# Minibinder design review: the Clostridia antitoxin SocA-like Panacea domain-containing protein

Target sequence: MDKIKGMRLSDIVLLMLQANGGSLRGKTLAQKRAYFLNQFLQLGIPFVPHYYGPYSAELDYAIERCKALGFIEEKSMHFGVKKQGFEIRRYDYNLTPDGMEVVNNLLQRYPSECQKIIDVLQNISHTDKDDYMILSIAAKALHILQTEGRPMTEKEIINEARQFGWEISEQAIDNAAEVLVKLGLVKKDES

Starting binder sequence: QSDEYPNILTEEQKAYIKKNTAYVKRKRKKMLARGPAGRKSKSGGSAWELTPEQQALAEAQAAQ

Predicted starting complex, target first:
């Protein structure tokens, strides 16, 4: 089943916050968790090979829709300014009371579907510890494996990542392998 | 830690996405041409492979 019946991507955004205690620390973490949720449950969310890894503009639009409808609130976190004048920011999100009401209604209307999504999201969150870095590397490696559709060594994955402009260290790829195996998305050959 | 560099895409980033998307399409055609059996990489050592469910998803995406 490629799509959860009757739910929109904006509903998935609200469930992402619910599964994380009603908040989420950053758009990038949302992107990475949504990537793995999508791969695990086959939700049909489109991702493209962006400079920083697989990325979904549709997810960003869904977040903005939740903001516009008053279901989530955004807090801008500042960390300085780059040499080119671009601000270094993170956009944190919290469910509003209206957003919590929508989540409660979703849970009443689609109880098993919502619980399945929440369970997967919580499983993913246990591996990333509220830091998108390990999921970012794991997403790049998984994307490469899915694009090649064949077994690959770590050396092959690192070399292929350069084709996308993605640099993956040997230390980082080992950590990514552990995450992907724990999530049940990848297996390693036994020697 | 901050969010990755901004949602507004530069022309360079747009070109990168376009190039990478085309590359993915070519690789997916090669995957379909190899057939459903897949092949091992150079040796049987510490190779990573998709689980069966993920392999089926990759093949379905390639066929679109």
């Amino acid at each position: 089943m490629d799509k959860i019946k009757g739910m929109r991507l904006s509903d998935i955004v609200l469930l992402m916050l619910q599964a994380n205690g009603g908040s989420l620390r950053g758009k990038t973490l949302a992107q990475k968790r949504a990537y793995f949720l999508n791969q695990f449950l086959q939700l049909g969310i489109p991702f493209v090979p962006h400079y920083y890894g697989p990325y979904s503009a549709e997810l960003d639009y869904a977040i903005e829709r939740c903001k516009a409808l008053g279901f989530i609130e955004e807090k801008s976190m500042h960390f300085g300014v780059k040499k080119q004048g671009f601000e270094i920011r993170r956009y944190d999100y919290n469910l509003t009371p209206d957003g919590m009401e929508v989540v409660n209604n979703l849970l009443q209307r689609y109880p098993s579907e919502c619980q399945k999504i929440i369970d997967v999201l919580q499983n993913i969150s246990h591996t990333d510890k509220d830091d998108y870095m390990i999921l970012s590397i794991a997403a790049k490696a998984l994307h490469i494996l899915q694009t090649e559709g064949r077994p690959m060594t770590e050396k092959e994955i690192i070399n292929e990542a350069r084709q996308f402009g993605w640099e993956i260290s040997e230390q980082a790829i080992d950590n990514a392998a552990e995450v992907l195996v724990k999530l049940g998305l990848v297996k390693k050959d036994e020697s | 830690q901050s969010d990755e560099y901004p949602n507004i895409l530069t022309e360079e980033q747009k070109a990168y996405i376009k190039k990478n998307t085309a590359y993915v399409k070519r690789k997916r055609k090669k995957m379909l041409a190899r057939g459903p059996a897949g092949r091992k990489s150079k040796s049987g050592g510490s190779a990573w492979e998709l689980t069966p469910e993920q392999q089926a998803l990759a093949e379905a995406q390639a066929a679109q």

All structures and binding effects described here are computed, and none has been tested experimentally.

## Design 1: Y16F/W48F

One would expect Y16F/W48F to bind more tightly than the starting design. In the binder's first helix, F16 keeps target Y51 and G165 and adds H50 and F164. On the binder's strand, F48 gives up tryptophan's hydrogen bond to target E154 and several nonpolar contacts, but keeps A177 and V186 and gains V181. Plain aromatic rings may suit both sites, though their effects cannot be separated. This becomes the working design.

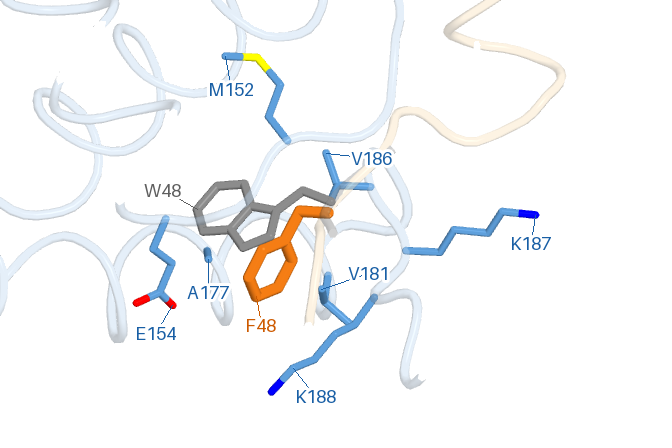
W48F, with the old side chain gray, the new one orange, and target residues including E154, A177, V181 and V186 blue. Only one of the repeated predictions is pictured each time, with dashes for its possible hydrogen bonds; the text counts only contacts that most of the models share.

## Design 2: P6L/K40M/Q55S

Judged against the working design, P6L/K40M/Q55S has a far looser predicted hold. Binder loop positions 6 and 40 make little contact before or after. In the second helix, Q55 hydrogen-bonds to the target's G149 backbone, whereas S55 has no lasting contact. Serine may be too short, although losing proline could also loosen the loop. None is kept.

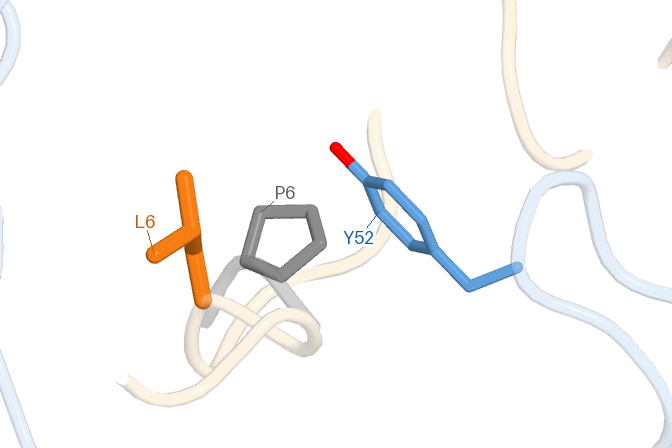
P6L beside target Y52.

## Design 3: D3E/Q13E/L57Y

The binder is changed by D3E/Q13E/L57Y, and predicted binding improves. In the first helix, E13 hydrogen-bonds to target H50 and meets Y51, where Q13 had no stable partner. In the second, Y57 extends beyond leucine's contact with target Q42 to M1, Q39 and the G44 backbone. Loop residue E3 trades aspartate's network around target K27, R89 and Y91 for contact with Y52, while its backbone bonds to T28. The helix gains may outweigh that loss. All three enter the working design.

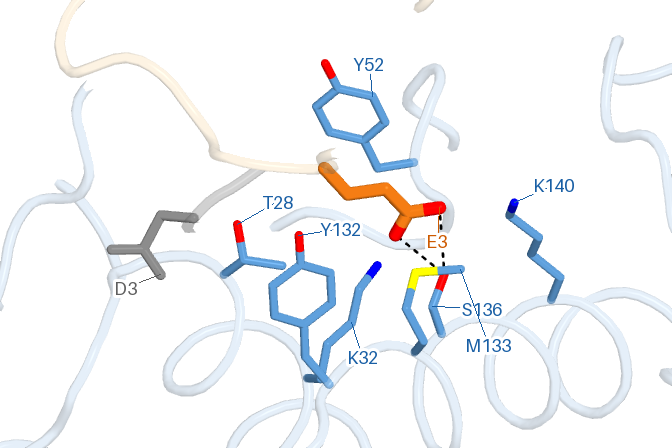
D3E near target T28, Y52 and Y132, with the old binder superimposed on the new pose.

## Design 4: E3D/Q54A

Consider E3D/Q54A, which is predicted to hurt binding. D3 recovers its network around target K27, T28 and Y91. In the second helix, A54 loses glutamine's hydrogen bond to the target's Q39 backbone and its contact with L185, leaving a backbone bond to Q146. Extra loop hydrogen bonds apparently do not ensure a better interface. The working design stands.

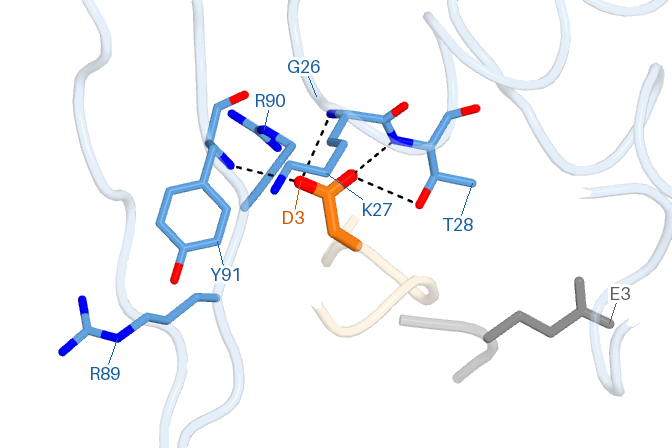
E3D near target K27, T28, R89 and Y91, with the old binder superimposed on the new pose.

## Design 5: R34F/F48S

One would expect R34F/F48S to bind far more weakly than the working design. The binder cannot be placed reliably, so only the old contacts offer clues. First-helix R34 hydrogen-bonds to the target's E148 backbone, which a phenylalanine side chain cannot do. Serine at 48 probably leaves target A177, V181 and V186 poorly covered. Both replacements are dropped.

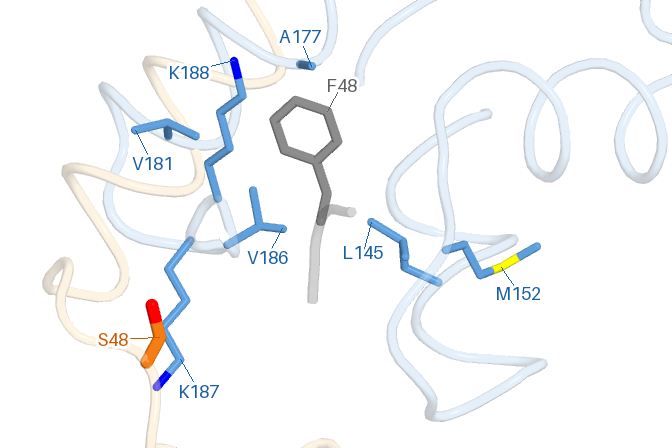
F48S overlaid on the earlier pose, near target A177, V181 and V186.

## Design 6: E3I/E13L/F48I

Against the working design, the modeled hold of E3I/E13L/F48I is much looser, and no dependable complex emerges. L13 cannot reproduce glutamate's hydrogen bond to target H50, I3 removes a loop charge, and branched I48 may fit against target V181 and V186 less well than a flat ring. Any could contribute, and none is retained.

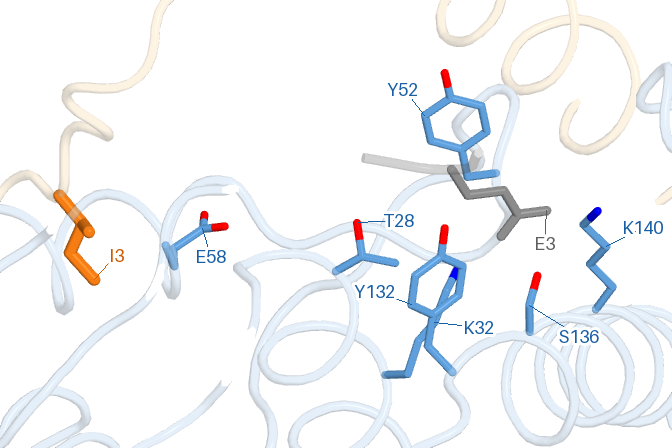
E3I overlaid on the earlier pose, near target T28, Y52 and K140.

## Design 7: E13A/N20P/E53L

The binder receives E13A/N20P/E53L, and severe impairment is predicted. Its placement becomes uncertain. In the working design, E13 bonds to target H50, N20 rests on target P49 and F164, and the E53 backbone bonds to target Q42. Proline could distort the first helix, though it is not tested alone. All three are discarded.

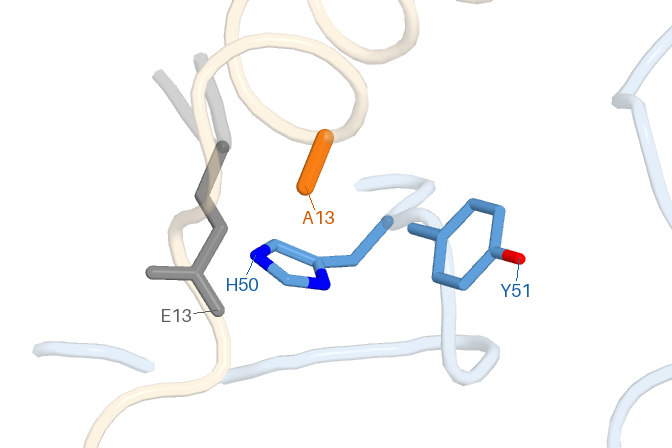
E13A beside target H50 and Y51.

## Design 8: N20D/E49N/Q61H

Take N20D/E49N/Q61H, which greatly hurts predicted binding. D20 still meets target P49 and F164, and H61 stays peripheral. Strand residue N49 keeps its backbone bond to target K187 but no longer lies against that residue. Binder Y5 loses its bond to target K32, and binder F16 leaves target H50. These modest shifts do not readily explain so large a loss. The working design is unchanged.

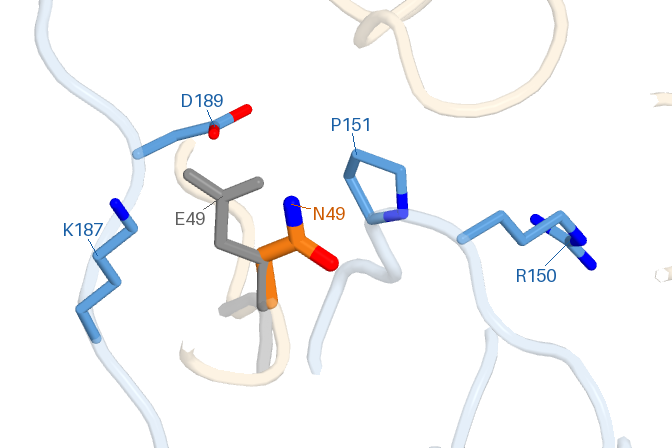
E49N among target R150, P151, K187 and D189.

## Design 9: Y5S/E13F

Y5S/E13F would be expected to bind much more weakly than the working design, and its bound arrangement is unresolved. Loop residue Y5 nestles among target K27, T28, Q31, H50, Y52 and Y55, a space serine probably cannot fill. F13 also lacks a group to hydrogen-bond with target H50. Neither carries forward.

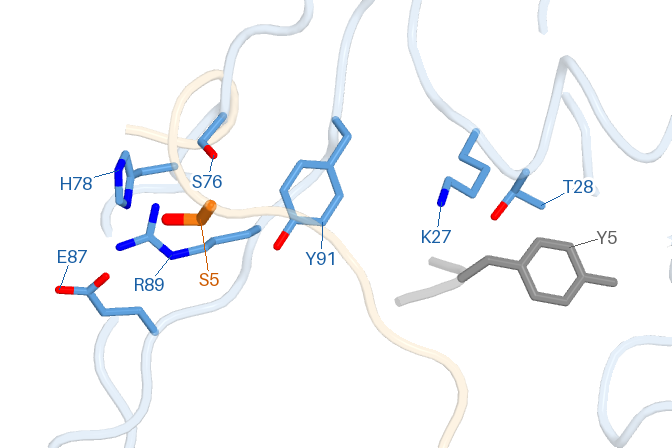
Y5S overlaid on the earlier pose, near target K27, T28, R89 and Y91.

## Design 10: E3A/Q54T/Y57Q

Judged against the working design, E3A/Q54T/Y57Q has a looser computed hold. A3 preserves the backbone bond to target T28. T54 bonds to the target's L185 backbone but loses Q39 and Q146, while Q57 engages only target Q42. Reduced coverage by the second helix plausibly contributes. The replacements are set aside.

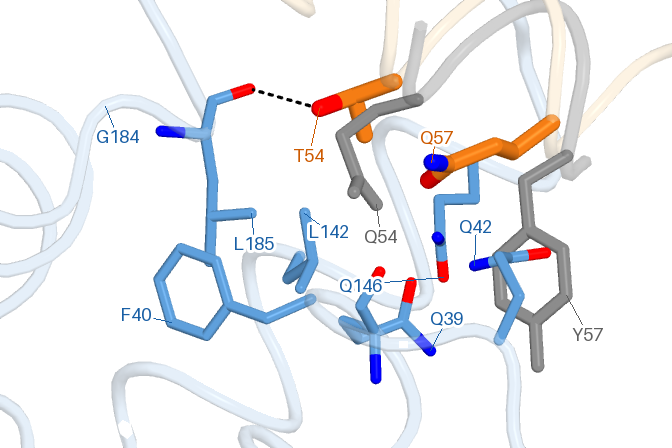
Y57Q and Q54T near target Q39, Q42, Q146 and L185.

## Design 11: K27N/S41Y

The binder is changed by K27N/S41Y, and predicted binding declines. First-helix K27 forms a salt bridge with target E148 and touches T147; neutral N27 offers just a hydrogen bond to E148. Loop residue Y41 gains contact with target P151 and T153, apparently too little to offset the lost charge pair. Neither is kept.

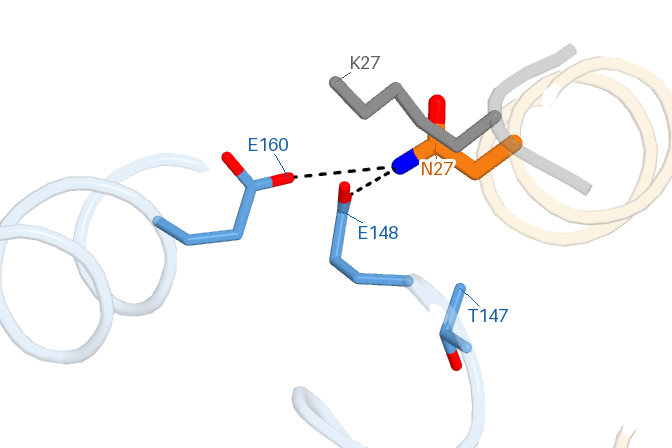
Binder K27N near target T147, E148 and E160.

## Design 12: Q1I/N7I

Consider Q1I/N7I, which weakens modeled binding. Binder position 1 only grazes the target either way. In the same loop, I7 keeps contact with target Y91 but loses asparagine's hydrogen bonds to target K27 and E74, suggesting that this site prefers a polar group. The working design stays.

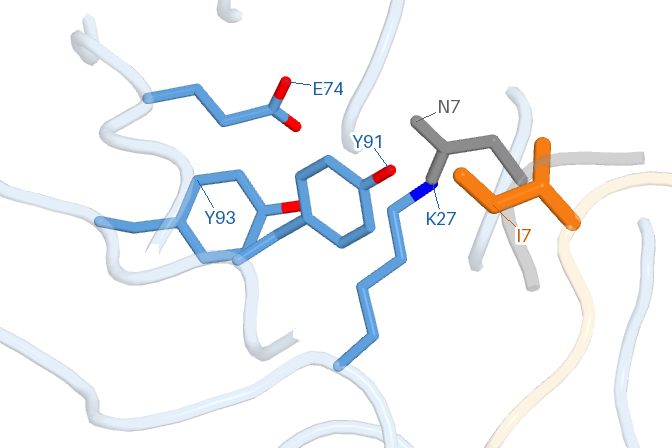
N7I among target K27, E74, Y91 and Y93.

## Design 13: E13A/R39N

One would expect E13A/R39N to bind about as tightly as the working design. A13 loses the hydrogen bond to target H50, while loop position 39 still only skims target G149, R150 and P151. The H50 bond seems dispensable here, so E13A alone is an unlikely explanation for design 7. Neither replacement is adopted.

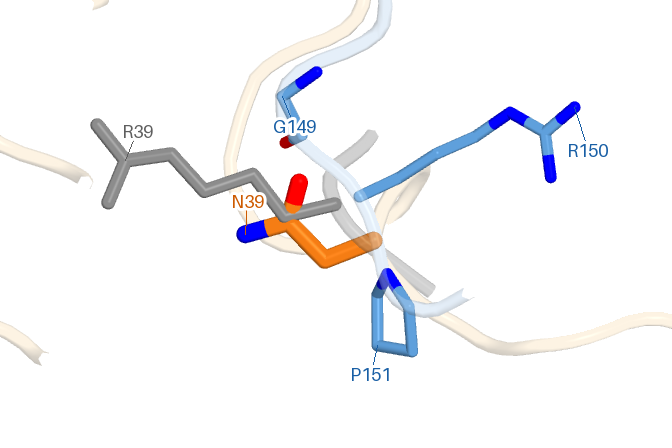
R39N beside target G149, R150 and P151.

## Design 14: Y5F/N20H/R28Q

Against the working design, the predicted hold of Y5F/N20H/R28Q is firmer. F5 preserves tyrosine's ring contacts without its bond to target K32, suggesting that the ring matters more than the hydroxyl. H20 keeps target P49 and F164 and adds a hydrogen bond to the Q163 backbone, a possible source of the gain. Farther along that helix, position 28 stays marginal. This becomes the working design.

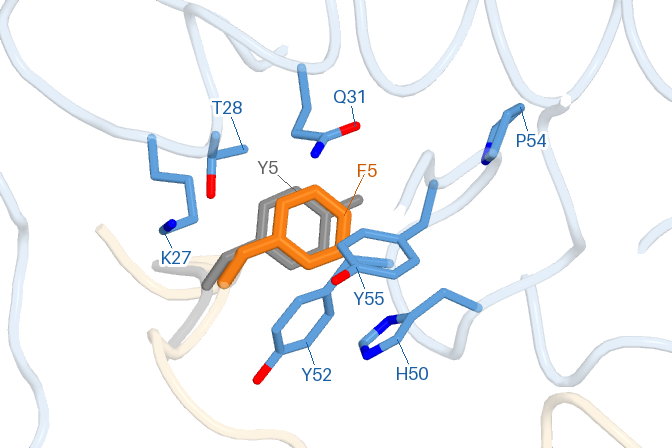
Y5F among target K27, T28, Q31, H50, Y52 and Y55.

## Design 15: A47S/E53P

The binder receives A47S/E53P, with essentially no net effect predicted. Strand residue S47 keeps its backbone pairing with target D189 and adds T153. P53 loses a side-chain bond to target Q42 but retains the backbone one; proline may be tolerated because it sits near the start of the helix. Neither carries forward.

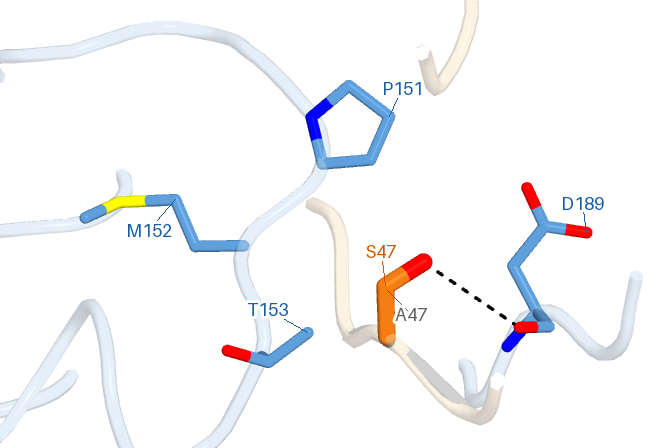
A47S beside target P151, M152, T153 and D189.

## Design 16: E3D/F48Y/Y57L

Take E3D/F48Y/Y57L, which is predicted to hurt binding. In the working design, E3 now reaches target S136 and forms a salt bridge with K140; shorter D3 does neither. L57 loses target Q39 and G44. Y48 preserves the ring contacts and adds a hydrogen bond to target E154, apparently without making up for those losses. All are dropped.

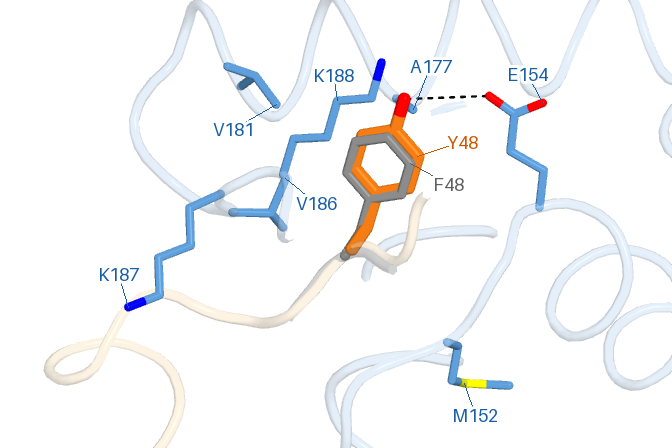
F48Y among target E154, A177, V181 and V186.

## Design 17: E13R/Q54A/A58E

E13R/Q54A/A58E would be expected to bind far more weakly than the working design. With no trustworthy placement, explanations are tentative. R13 reverses the charge beside target H50, A54 removes the amide that bonds to target Q39, and E58 adds bulk and charge where the second helix meets target Q146. None is retained.

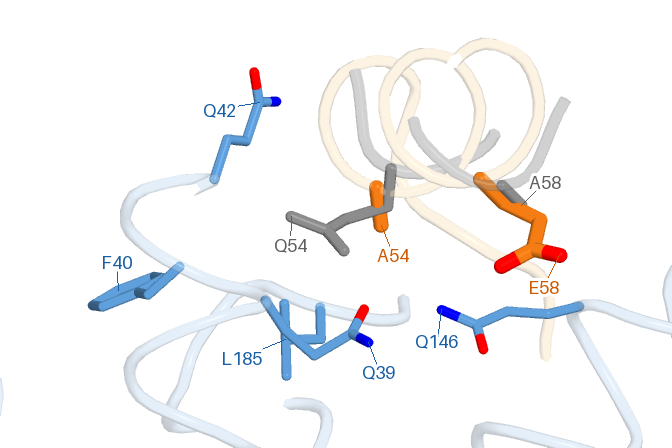
Q54A and A58E near target Q39, Q146 and L185.

## The resulting binder and what the target favors

Design 14 is the best overall, with far better predicted binding than the start. It carries D3E/Y5F/Q13E/Y16F/N20H/R28Q/W48F/L57Y.

Final sequence: QSEEFPNILTEEEKAFIKKHTAYVKRKQKKMLARGPAGRKSKSGGSAFELTPEQQAYAEAQAAQ

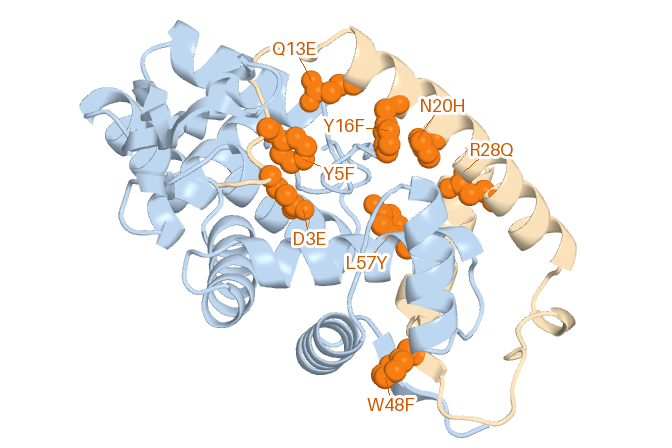
The final complex, with the target pale blue, the binder pale orange, and side chains that differ from the start as orange spheres.

The predictions favor aromatic rings spread along the binder: F5 against target H50, Y52 and Y55; F16 and H20 against target P49 and F164; F48 against target A177, V181 and V186; and Y57 against target Q39 and Q42. The binder's strand adds backbone pairing with target M152, K187 and D189.

Around these, they favor polar side chains that reach their partners: E3 for target K140, N7 for target K27 and E74, a positive residue at binder position 27 for target E148, and glutamines at 54 and 55 for the target's Q39 and G149 backbones. Binder positions 13, 39, 47 and 53 tolerate at least some change.

Because replacements always come in groups, each preference is an inference. On that basis, the predictions argue against removing the rings at 5, 48 or 57, shortening 54 or 55, neutralizing 27, making 7 nonpolar, or putting proline within the first helix.